Redesigning a nanobody against a PadR family regulator

The target is a PadR family transcriptional regulator from unclassified Candidatus Micrarchaeota.

Target sequence: MKAQESKALRRLKESLTTGNLWLSILTLLKKRDCYAYEISPLIKKQFGFEMNLIMGYLVLYKMEADGLISSYHMERKKYYKIIPFGKKQLENGKKLLTSTAARFG

Starting nanobody, numbered sequentially rather than by an antibody scheme: EVKLVESGGGLVQPGGSLRLSCAASGSMSRFVIVGWYRQTPGKQRDLVADILGQSITKYGDSVKGRFTISRDNTKNTVYLQMNSLKPEDTAVYYCYGLTLDDETYWGQGTQVTVSS

Computed backbone of the complex, before any changes:
Amino acid sequence: MKAQESKALRRLKESLTTGNLWLSILTLLKKRDCYAYEISPLIKKQFGFEMNLIMGYLVLYKMEADGLISSYHMERKKYYKIIPFGKKQLENGKKLLTSTAARFG
Amino acid sequence: EVKLVESGGGLVQPGGSLRLSCAASGSMSRFVIVGWYRQTPGKQRDLVADILGQSITKYGDSVKGRFTISRDNTKNTVYLQMNSLKPEDTAVYYCYGLTLDDETYWGQGTQVTVSS
Repeated sequence: MKAQESKALRRLKESLTTGNLWLSILTLLKKRDCYAYEISPLIKKQFGFEMNLIMGYLVLYKMEADGLISSYHMERKKYYKIIPFGKKQLENGKKLLTSTAARFG
Repeated sequence: EVKLVESGGGLVQPGGSLRLSCAASGSMSRFVIVGWYRQTPGKQRDLVADILGQSITKYGDSVKGRFTISRDNTKNTVYLQMNSLKPEDTAVYYCYGLTLDDETYWGQGTQVTVSS
């Protein structure tokens, strides 16, 4: 049964993974601060999908601009840290997904 | 080995303008993010402005509308145009670059002083 999936289902899977990468990234950052290069393997380990490294930098950049995370420099790396607004938005996103799924019956 | 060298700092009166330049000794295109931070004594370096790739920019709240960052890979240079300068903009300004393998590079800094 895993040999075929509809384009619609594939699009949904992409939306829930690479299409909303901020959810996965914030979940990782709740556990500890990370630099960008290590996030891709952590996403694969915890969420089972591949993250393009360039996309990771783009998403982190926009997440910081949106006030979901902050960054700091340590030992020649740029680390990212989830901040209170980011924690609140993650919880809101989880609730939205849960309630939306429930509405499908 | 890439070196970042800032120029264009100096003394300027409130309301004045300065243009900072940062030259790279290697290829500027190897940086996924380039930009400017500033630091006053006793404080951490704060973001002034940066560019992701060629055109996606981010500015610190205190400089939005007054400062403009730009990047010219053919000249291997990143610029910071600073207008409507205030005494609060007084700081050492550092050029910054981040590579795709997450290495950070910093210039030596250039002093900007805004005072009458």

Every structure and effect on binding described here is computed, not measured.

What do p.Asp50Glu and p.Thr104Leu do to the starting nanobody? Its Asp50 hydrogen-bonds to target Tyr61, while its Thr104 bonds to the backbone of target Arg76. The mutant is predicted to bind more weakly. It cannot be placed reliably on the target, but lengthening one hydrogen-bonding side chain and removing another's hydroxyl could disturb both sites.

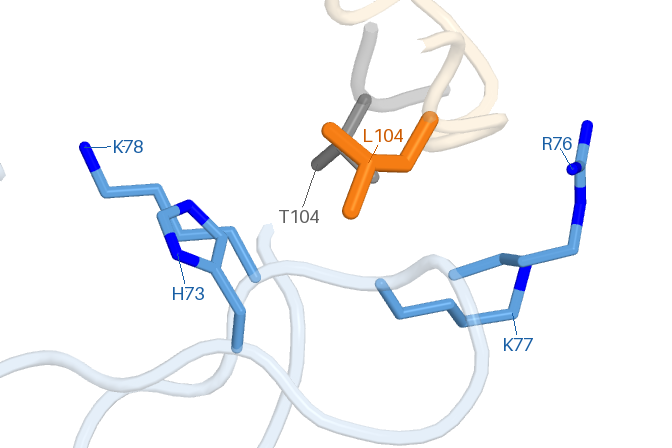
The p.Thr104Leu site beside target Arg76 and Lys77, with the old side chain gray, the new one orange and target residues blue. Here and below, any dashes link polar atoms that lie close in one sampled model; the text follows the consensus of the predictions, so the two can differ.

How does the combination of p.Leu52Met, p.Thr99Ser and p.Asp102Phe fare? Binder Leu52 rests on target Leu58 and Tyr61. Binder Thr99 and Asp102 both hydrogen-bond to target Tyr57, and the aspartate also bonds to the backbone of target Ala36. The result is a large predicted loss, with no dependable structure. One possible cause is that phenylalanine's bulky ring cannot replace aspartate's polar contacts.

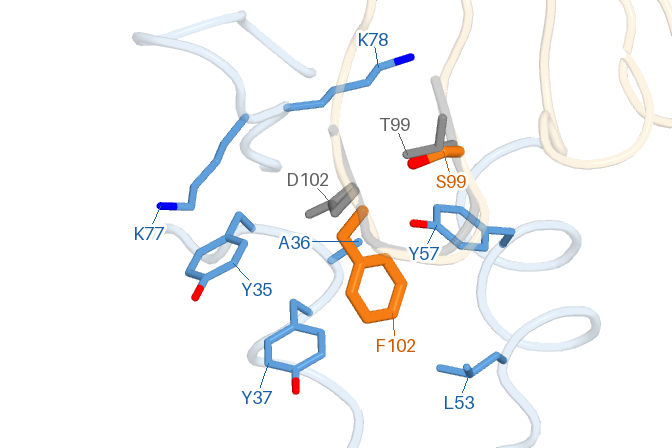
Substitutions p.Asp102Phe and p.Thr99Ser near target Tyr35, Ala36, Tyr37 and Tyr57.

What about p.Asp101Val with p.Thr104Gln? Binder Asp101 only grazes the target, whereas Thr104 lies against the target's Arg76 and Lys77. This pair is predicted to weaken binding greatly. The new contacts are uncertain, though glutamine may be too long to reproduce threonine's bond to the target backbone.

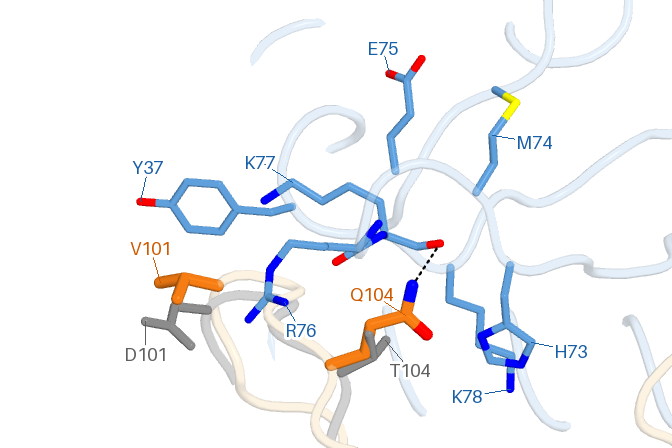
Substitutions p.Thr104Gln and p.Asp101Val with target Tyr37, Arg76 and Lys77.

What happens with a smaller residue there, p.Thr104Ser, alongside p.Leu52Arg? The threonine bonds to target Arg76, and the leucine meets target Leu58 and Tyr61. Predicted binding is much weaker, and no clear arrangement emerges. Serine keeps a hydroxyl but lacks threonine's methyl, while arginine brings charge to a hydrophobic patch, so either could be responsible.

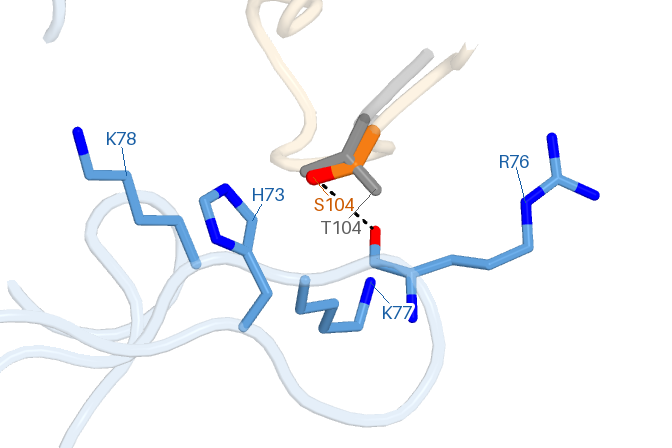
The p.Thr104Ser site among target His73, Arg76, Lys77 and Lys78.

Do the conservative substitutions p.Ile51Val, p.Leu52Val and p.Leu100Ile matter? Binder Ile51 skims target Tyr61, Leu52 presses against that ring, and binder Leu100 sits on target Tyr57. Together they bring a large predicted loss. The geometry is unresolved, but side chains that branch next to the backbone may fit these rings less well than leucine does.

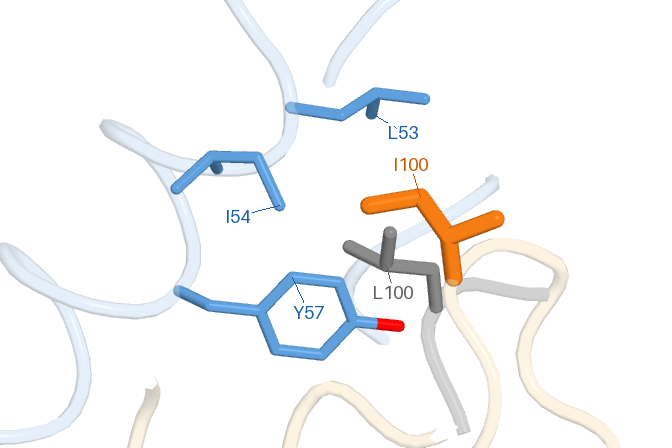
The p.Leu100Ile site with target Leu53, Ile54 and Tyr57.

How do p.Leu100Met and p.Asp102Gln affect the nanobody's CDR3 loop? Both original residues hydrogen-bond through their backbones to target Tyr57, and the aspartate adds a side-chain bond. The mutant is predicted to bind more weakly. Its contacts cannot be assigned, although longer, more flexible side chains might unsettle this network.

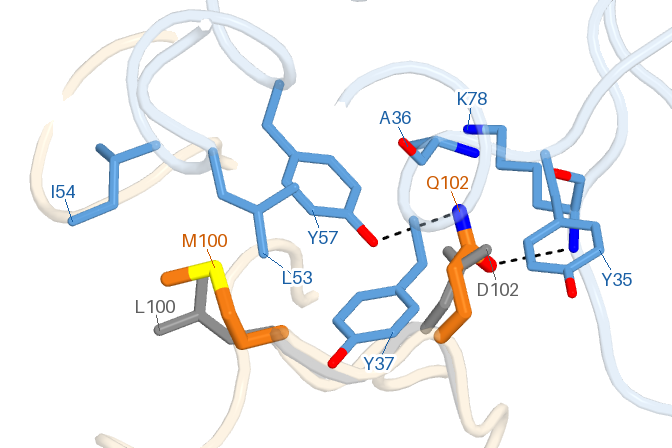
Substitutions p.Asp102Gln and p.Leu100Met near target Tyr35, Tyr37 and Tyr57.

What follows from p.Ile56Val, p.Lys58Gln and p.Thr104Leu? Binder Ile56 and Lys58 contact target Tyr61, the lysine forms a salt bridge with target Glu64, and the threonine bonds to target Arg76. A large loss is predicted, without a trustworthy structure. Removing both the charge and the hydroxyl is a plausible cause.

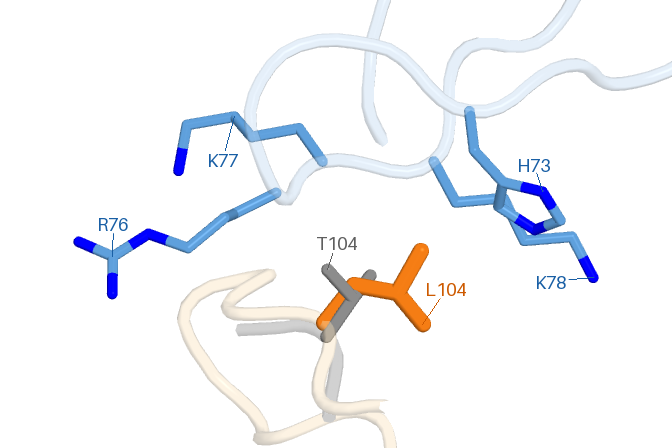
The p.Thr104Leu site facing target His73, Arg76, Lys77 and Lys78.

What of p.Ile51Val and p.Tyr105Lys? The old residues only brush target Tyr61 and Arg76, respectively. Predicted binding is essentially unchanged, so the starting nanobody remains the running best. The valine keeps its glancing contact and the lysine finds no lasting partner, suggesting that neither position contributes much.

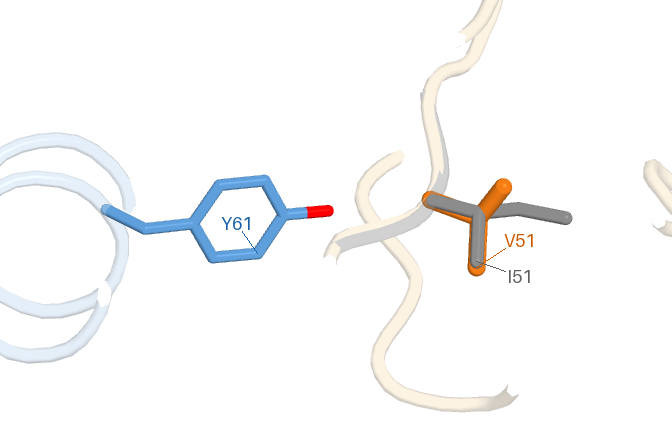
The p.Ile51Val site beside target Tyr61.

How does the nanobody respond to p.Leu52Phe and p.Asp101Arg? The leucine lies on target Leu58 and Tyr61, while the aspartate lightly touches target Tyr37, Tyr57 and Lys77. This mutant is predicted to bind much more tightly and becomes the running best. Binder Phe52 keeps leucine's partners and also reaches target Tyr57, whereas the arginine remains peripheral. Nearby, binder Asp102 gains packing against target Tyr57 and loses its bond to target Ala36. An aromatic ring filling out the hydrophobic patch is an appealing explanation, but the charge reversal may contribute too.

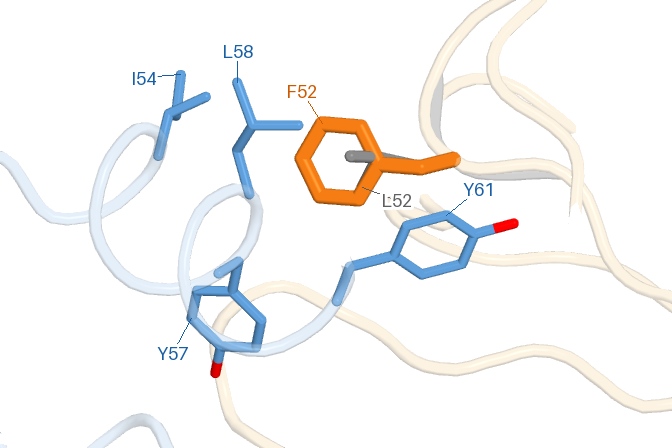
The p.Leu52Phe site with target Ile54, Tyr57, Leu58 and Tyr61.

What do two more aromatic residues, p.Lys58Tyr and p.Arg101Phe, bring? The lysine pairs with target Glu64, and the arginine has only faint contacts. They are predicted to weaken binding sharply. The new tyrosine still meets target Tyr61 and Ala65, and the phenylalanine settles against target Tyr37. However, the salt bridge disappears, as does binder Asp102's packing on target Tyr57, and the added ring contact apparently cannot compensate.

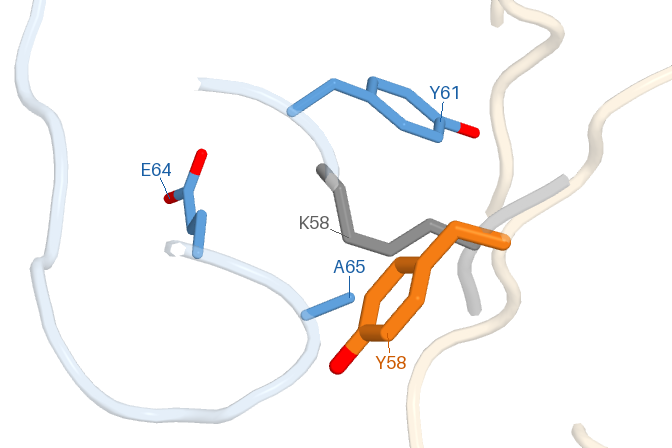
The p.Lys58Tyr site near target Tyr61, Glu64 and Ala65.

What is the effect of p.Asp50Lys, p.Thr99His and p.Asp102Pro? Binder Asp50 bonds to target Tyr61, the threonine now just grazes target Tyr57, and binder Asp102 bonds to target Tyr57 and the Tyr37 backbone. The predicted loss is large, and the complex is poorly defined. Proline has neither a backbone NH nor a polar side chain, and lysine reverses the charge at 50, so both tyrosine sites may suffer.

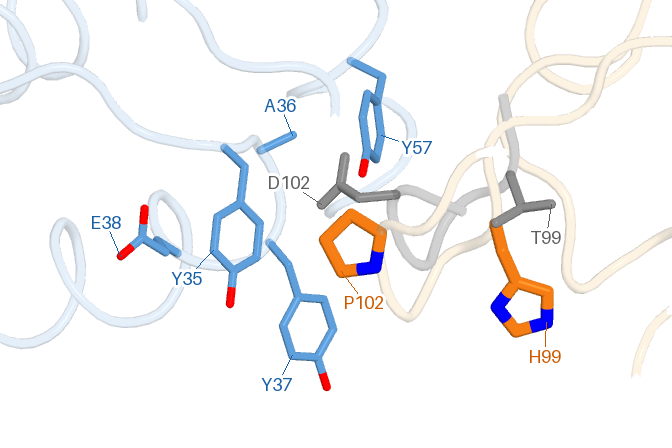
Substitutions p.Asp102Pro and p.Thr99His with target Tyr35, Tyr37 and Tyr57.

How do p.Lys58Arg and p.Asp102Ser compare with the running best? The lysine bridges to target Glu64, and the aspartate nestles among target Tyr35, Ala36, Tyr37 and Tyr57. The pair is predicted to strengthen binding, and both are carried forward. Arginine preserves the salt bridge, while serine keeps the bonds to target Tyr57 and the Tyr37 backbone with less packing. A small, neutral hydroxyl may suit this spot better, though this mutant does not separate the two effects.

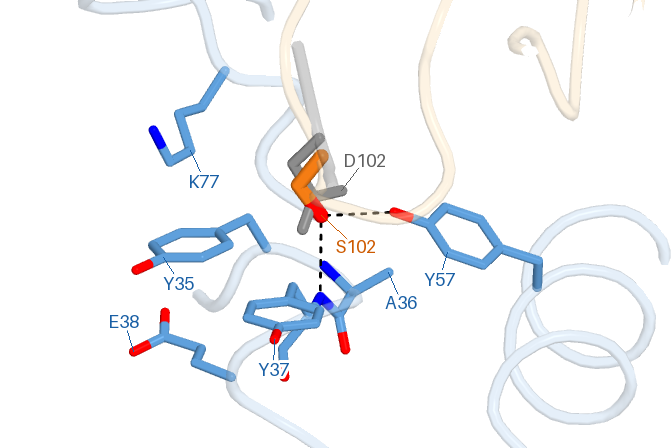
The p.Asp102Ser site among target Tyr35, Ala36, Tyr37, Glu38 and Tyr57.

What happens when p.Tyr96His and p.Leu98Ala shrink two side chains? The tyrosine leans on target His73, and the leucine on target Tyr57 and Lys78. Weaker binding is predicted. Histidine retains its contact, but alanine scarcely reaches target Tyr57, and binder Leu100 loses its backbone bond to that residue. New packing by binder Ile33 and Ile56 seems insufficient to make up the difference.

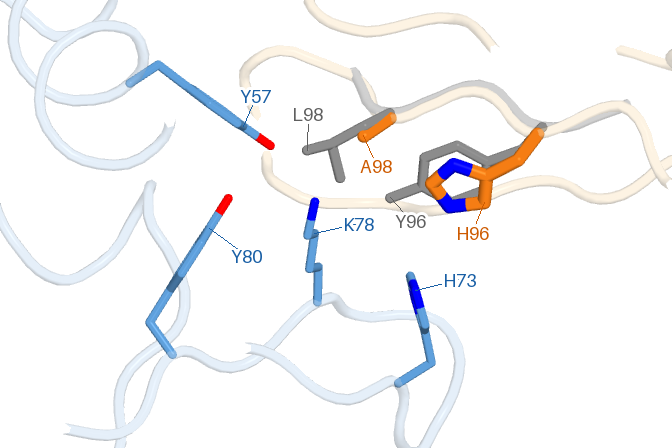
Substitutions p.Leu98Ala and p.Tyr96His near target Tyr57, His73 and Lys78.

Does it matter if p.Arg58Lys restores the lysine, together with p.Met28Leu? The arginine pairs with target Glu64, while the methionine has no stable target contact. Predicted binding stays about level, and neither substitution is kept. Lysine makes the same salt bridge and leucine finds no steady partner, suggesting that either positive residue serves at 58.

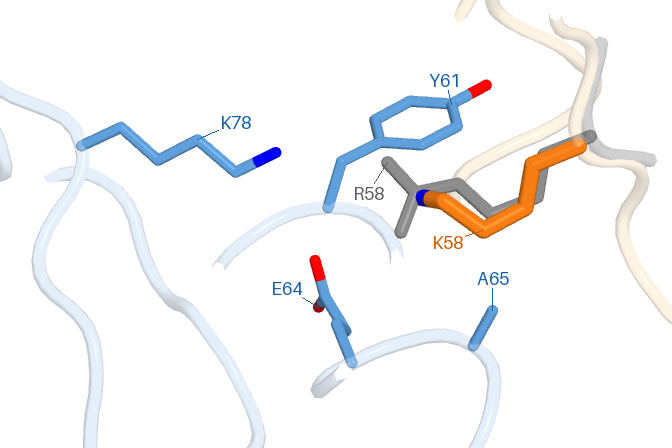
The p.Arg58Lys site with target Tyr61, Glu64, Ala65 and Lys78.

And if p.Arg58Lys comes with p.Arg30Ile instead? Binder Arg58 contacts target Tyr61 and Glu64, but binder Arg30 has no consistent partner. Again there is no appreciable predicted change. The salt bridge survives, and isoleucine makes no lasting contact. This hints that the earlier gain owed more to binder Ser102 than to Arg58.

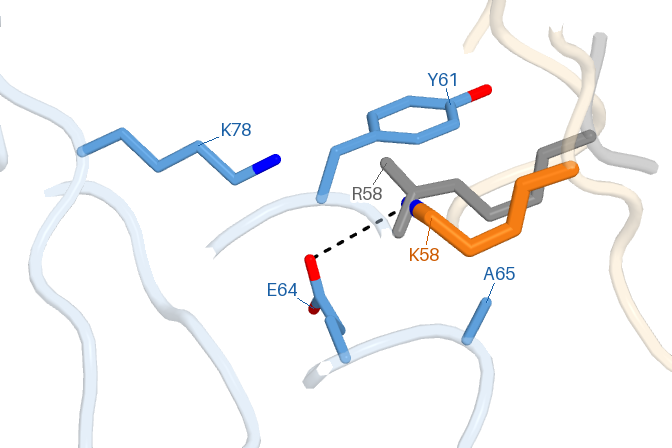
Target Tyr61, Glu64 and Ala65 around the p.Arg58Lys site.

What comes of combining p.Met28Leu and p.Arg30Ile with p.Thr99Asp? Of the old residues, only the threonine engages the target, through a backbone bond to Tyr57. The result is a predicted gain, and all three substitutions join the running best. Aspartate keeps that bond, the other two still lack steady contacts, and binder Glu103 regains a salt bridge with target Lys77 that the starting nanobody had. The substituted residues' own contacts do not explain the gain, though a more negative binder may suit the target's basic Arg76 to Lys78 stretch.

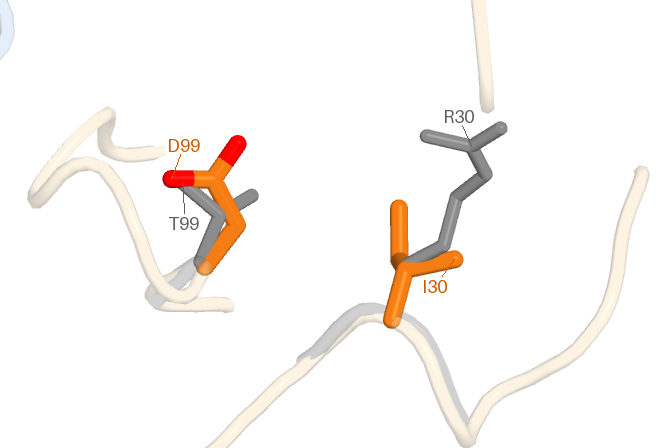
Substitutions p.Thr99Asp and p.Arg30Ile, with no target residue close enough to draw.

How do p.Val32Ala and p.Ser102Thr play out? The valine touches target Tyr57, and the serine bonds to that tyrosine and the backbones of target Ala36 and Tyr37. The mutant is predicted to bind far more weakly. Alanine barely reaches the ring, threonine packs but makes none of serine's hydrogen bonds, and binder Leu98 and Asp99 lose their hold on target Tyr57. An extra methyl may crowd the loop while the smaller alanine withdraws support.

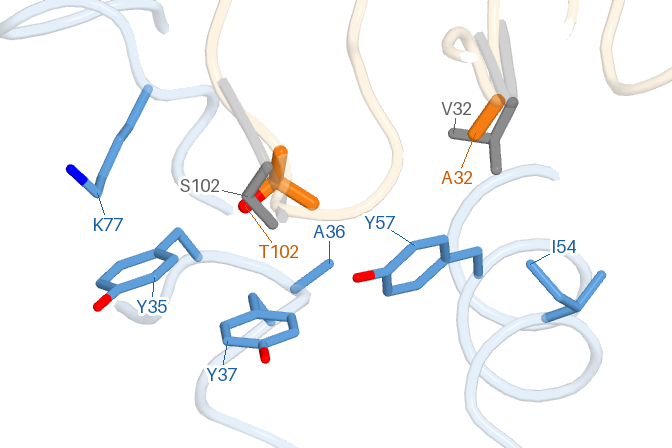
Substitutions p.Ser102Thr and p.Val32Ala with target Ala36, Tyr37 and Tyr57.

What about p.Ile51Leu, p.Arg58Ala and p.Asp99Phe? The isoleucine brushes target Tyr61, the arginine pairs with target Glu64, and the aspartate's backbone bonds to target Tyr57. These substitutions are predicted to weaken binding. Backbone bonds at 58 and 99 persist, but the salt bridges to target Glu64 and Lys77 vanish, along with binder Ser102's bond to target Ala36. Poorer charge pairing is a likely contributor.

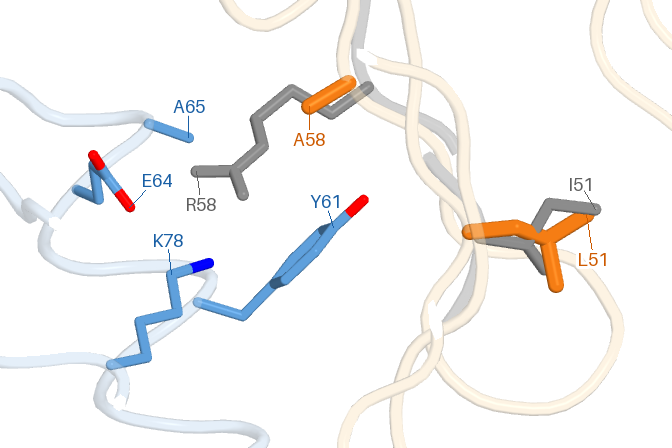
Substitutions p.Arg58Ala and p.Ile51Leu near target Tyr61 and Glu64.

Where do p.Asp50Glu, p.Leu98Thr and p.Thr104Arg lead? The aspartate bonds to target Tyr61, the leucine contacts target Tyr57 and Lys78, and the threonine lies along target Arg76 to Lys78. A large predicted loss follows, with no reliable placement. Arginine may be repelled by that basic stretch, while the other changes could disturb the fit around both tyrosines.

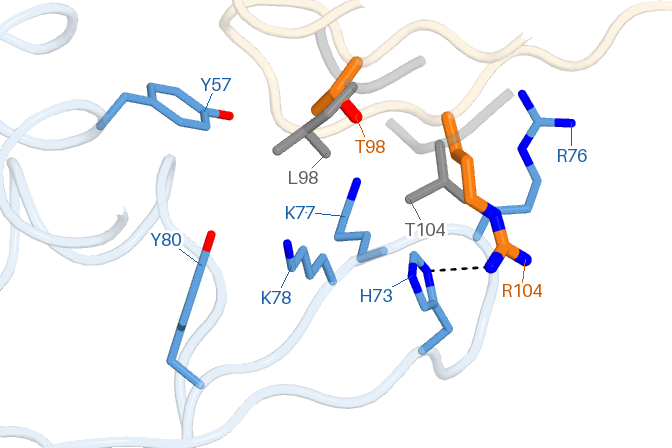
Substitutions p.Thr104Arg and p.Leu98Thr with target Tyr57, Arg76, Lys77 and Lys78.

The best design overall carries p.Met28Leu, p.Arg30Ile, p.Leu52Phe, p.Lys58Arg, p.Thr99Asp, p.Asp101Arg and p.Asp102Ser. It is predicted to bind much more tightly than the starting nanobody, through a confidently modelled interface.

Final sequence: EVKLVESGGGLVQPGGSLRLSCAASGSLSIFVIVGWYRQTPGKQRDLVADIFGQSITRYGDSVKGRFTISRDNTKNTVYLQMNSLKPEDTAVYYCYGLDLRSETYWGQGTQVTVSS

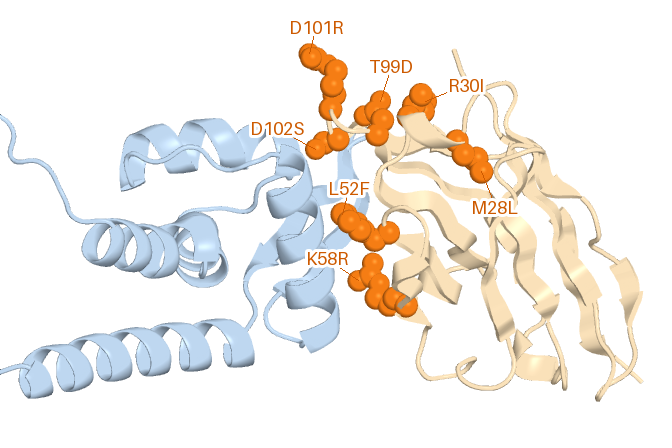
The final complex, with the target pale blue, the binder pale orange and side chains that differ from the start as orange spheres.

The predictions favor a binder that surrounds target Tyr57 and Tyr61 with both packing and hydrogen bonds. Binder Phe52, which arrives together with Arg101, spans the two rings. Binder Ile33, Asp50 and Ile56 hold Tyr61, while binder Val32, Leu98 and Leu100 enclose Tyr57. Position 102 appears to suit a small polar residue such as serine that can also bond to the target backbone, and position 58 suits arginine or lysine opposite target Glu64. Further along, binder Glu103 and Thr104 engage the target's basic stretch, and binder Tyr37, Tyr96 and Trp106 meet target His73.

Because every mutant combines substitutions, the cautions are inferences. The predictions argue against shrinking the hydrophobic residues at binder positions 32, 52 and 98, removing the positive charge at 58, placing a bulky, branched or proline residue at 102, or replacing Asp50 or Thr104.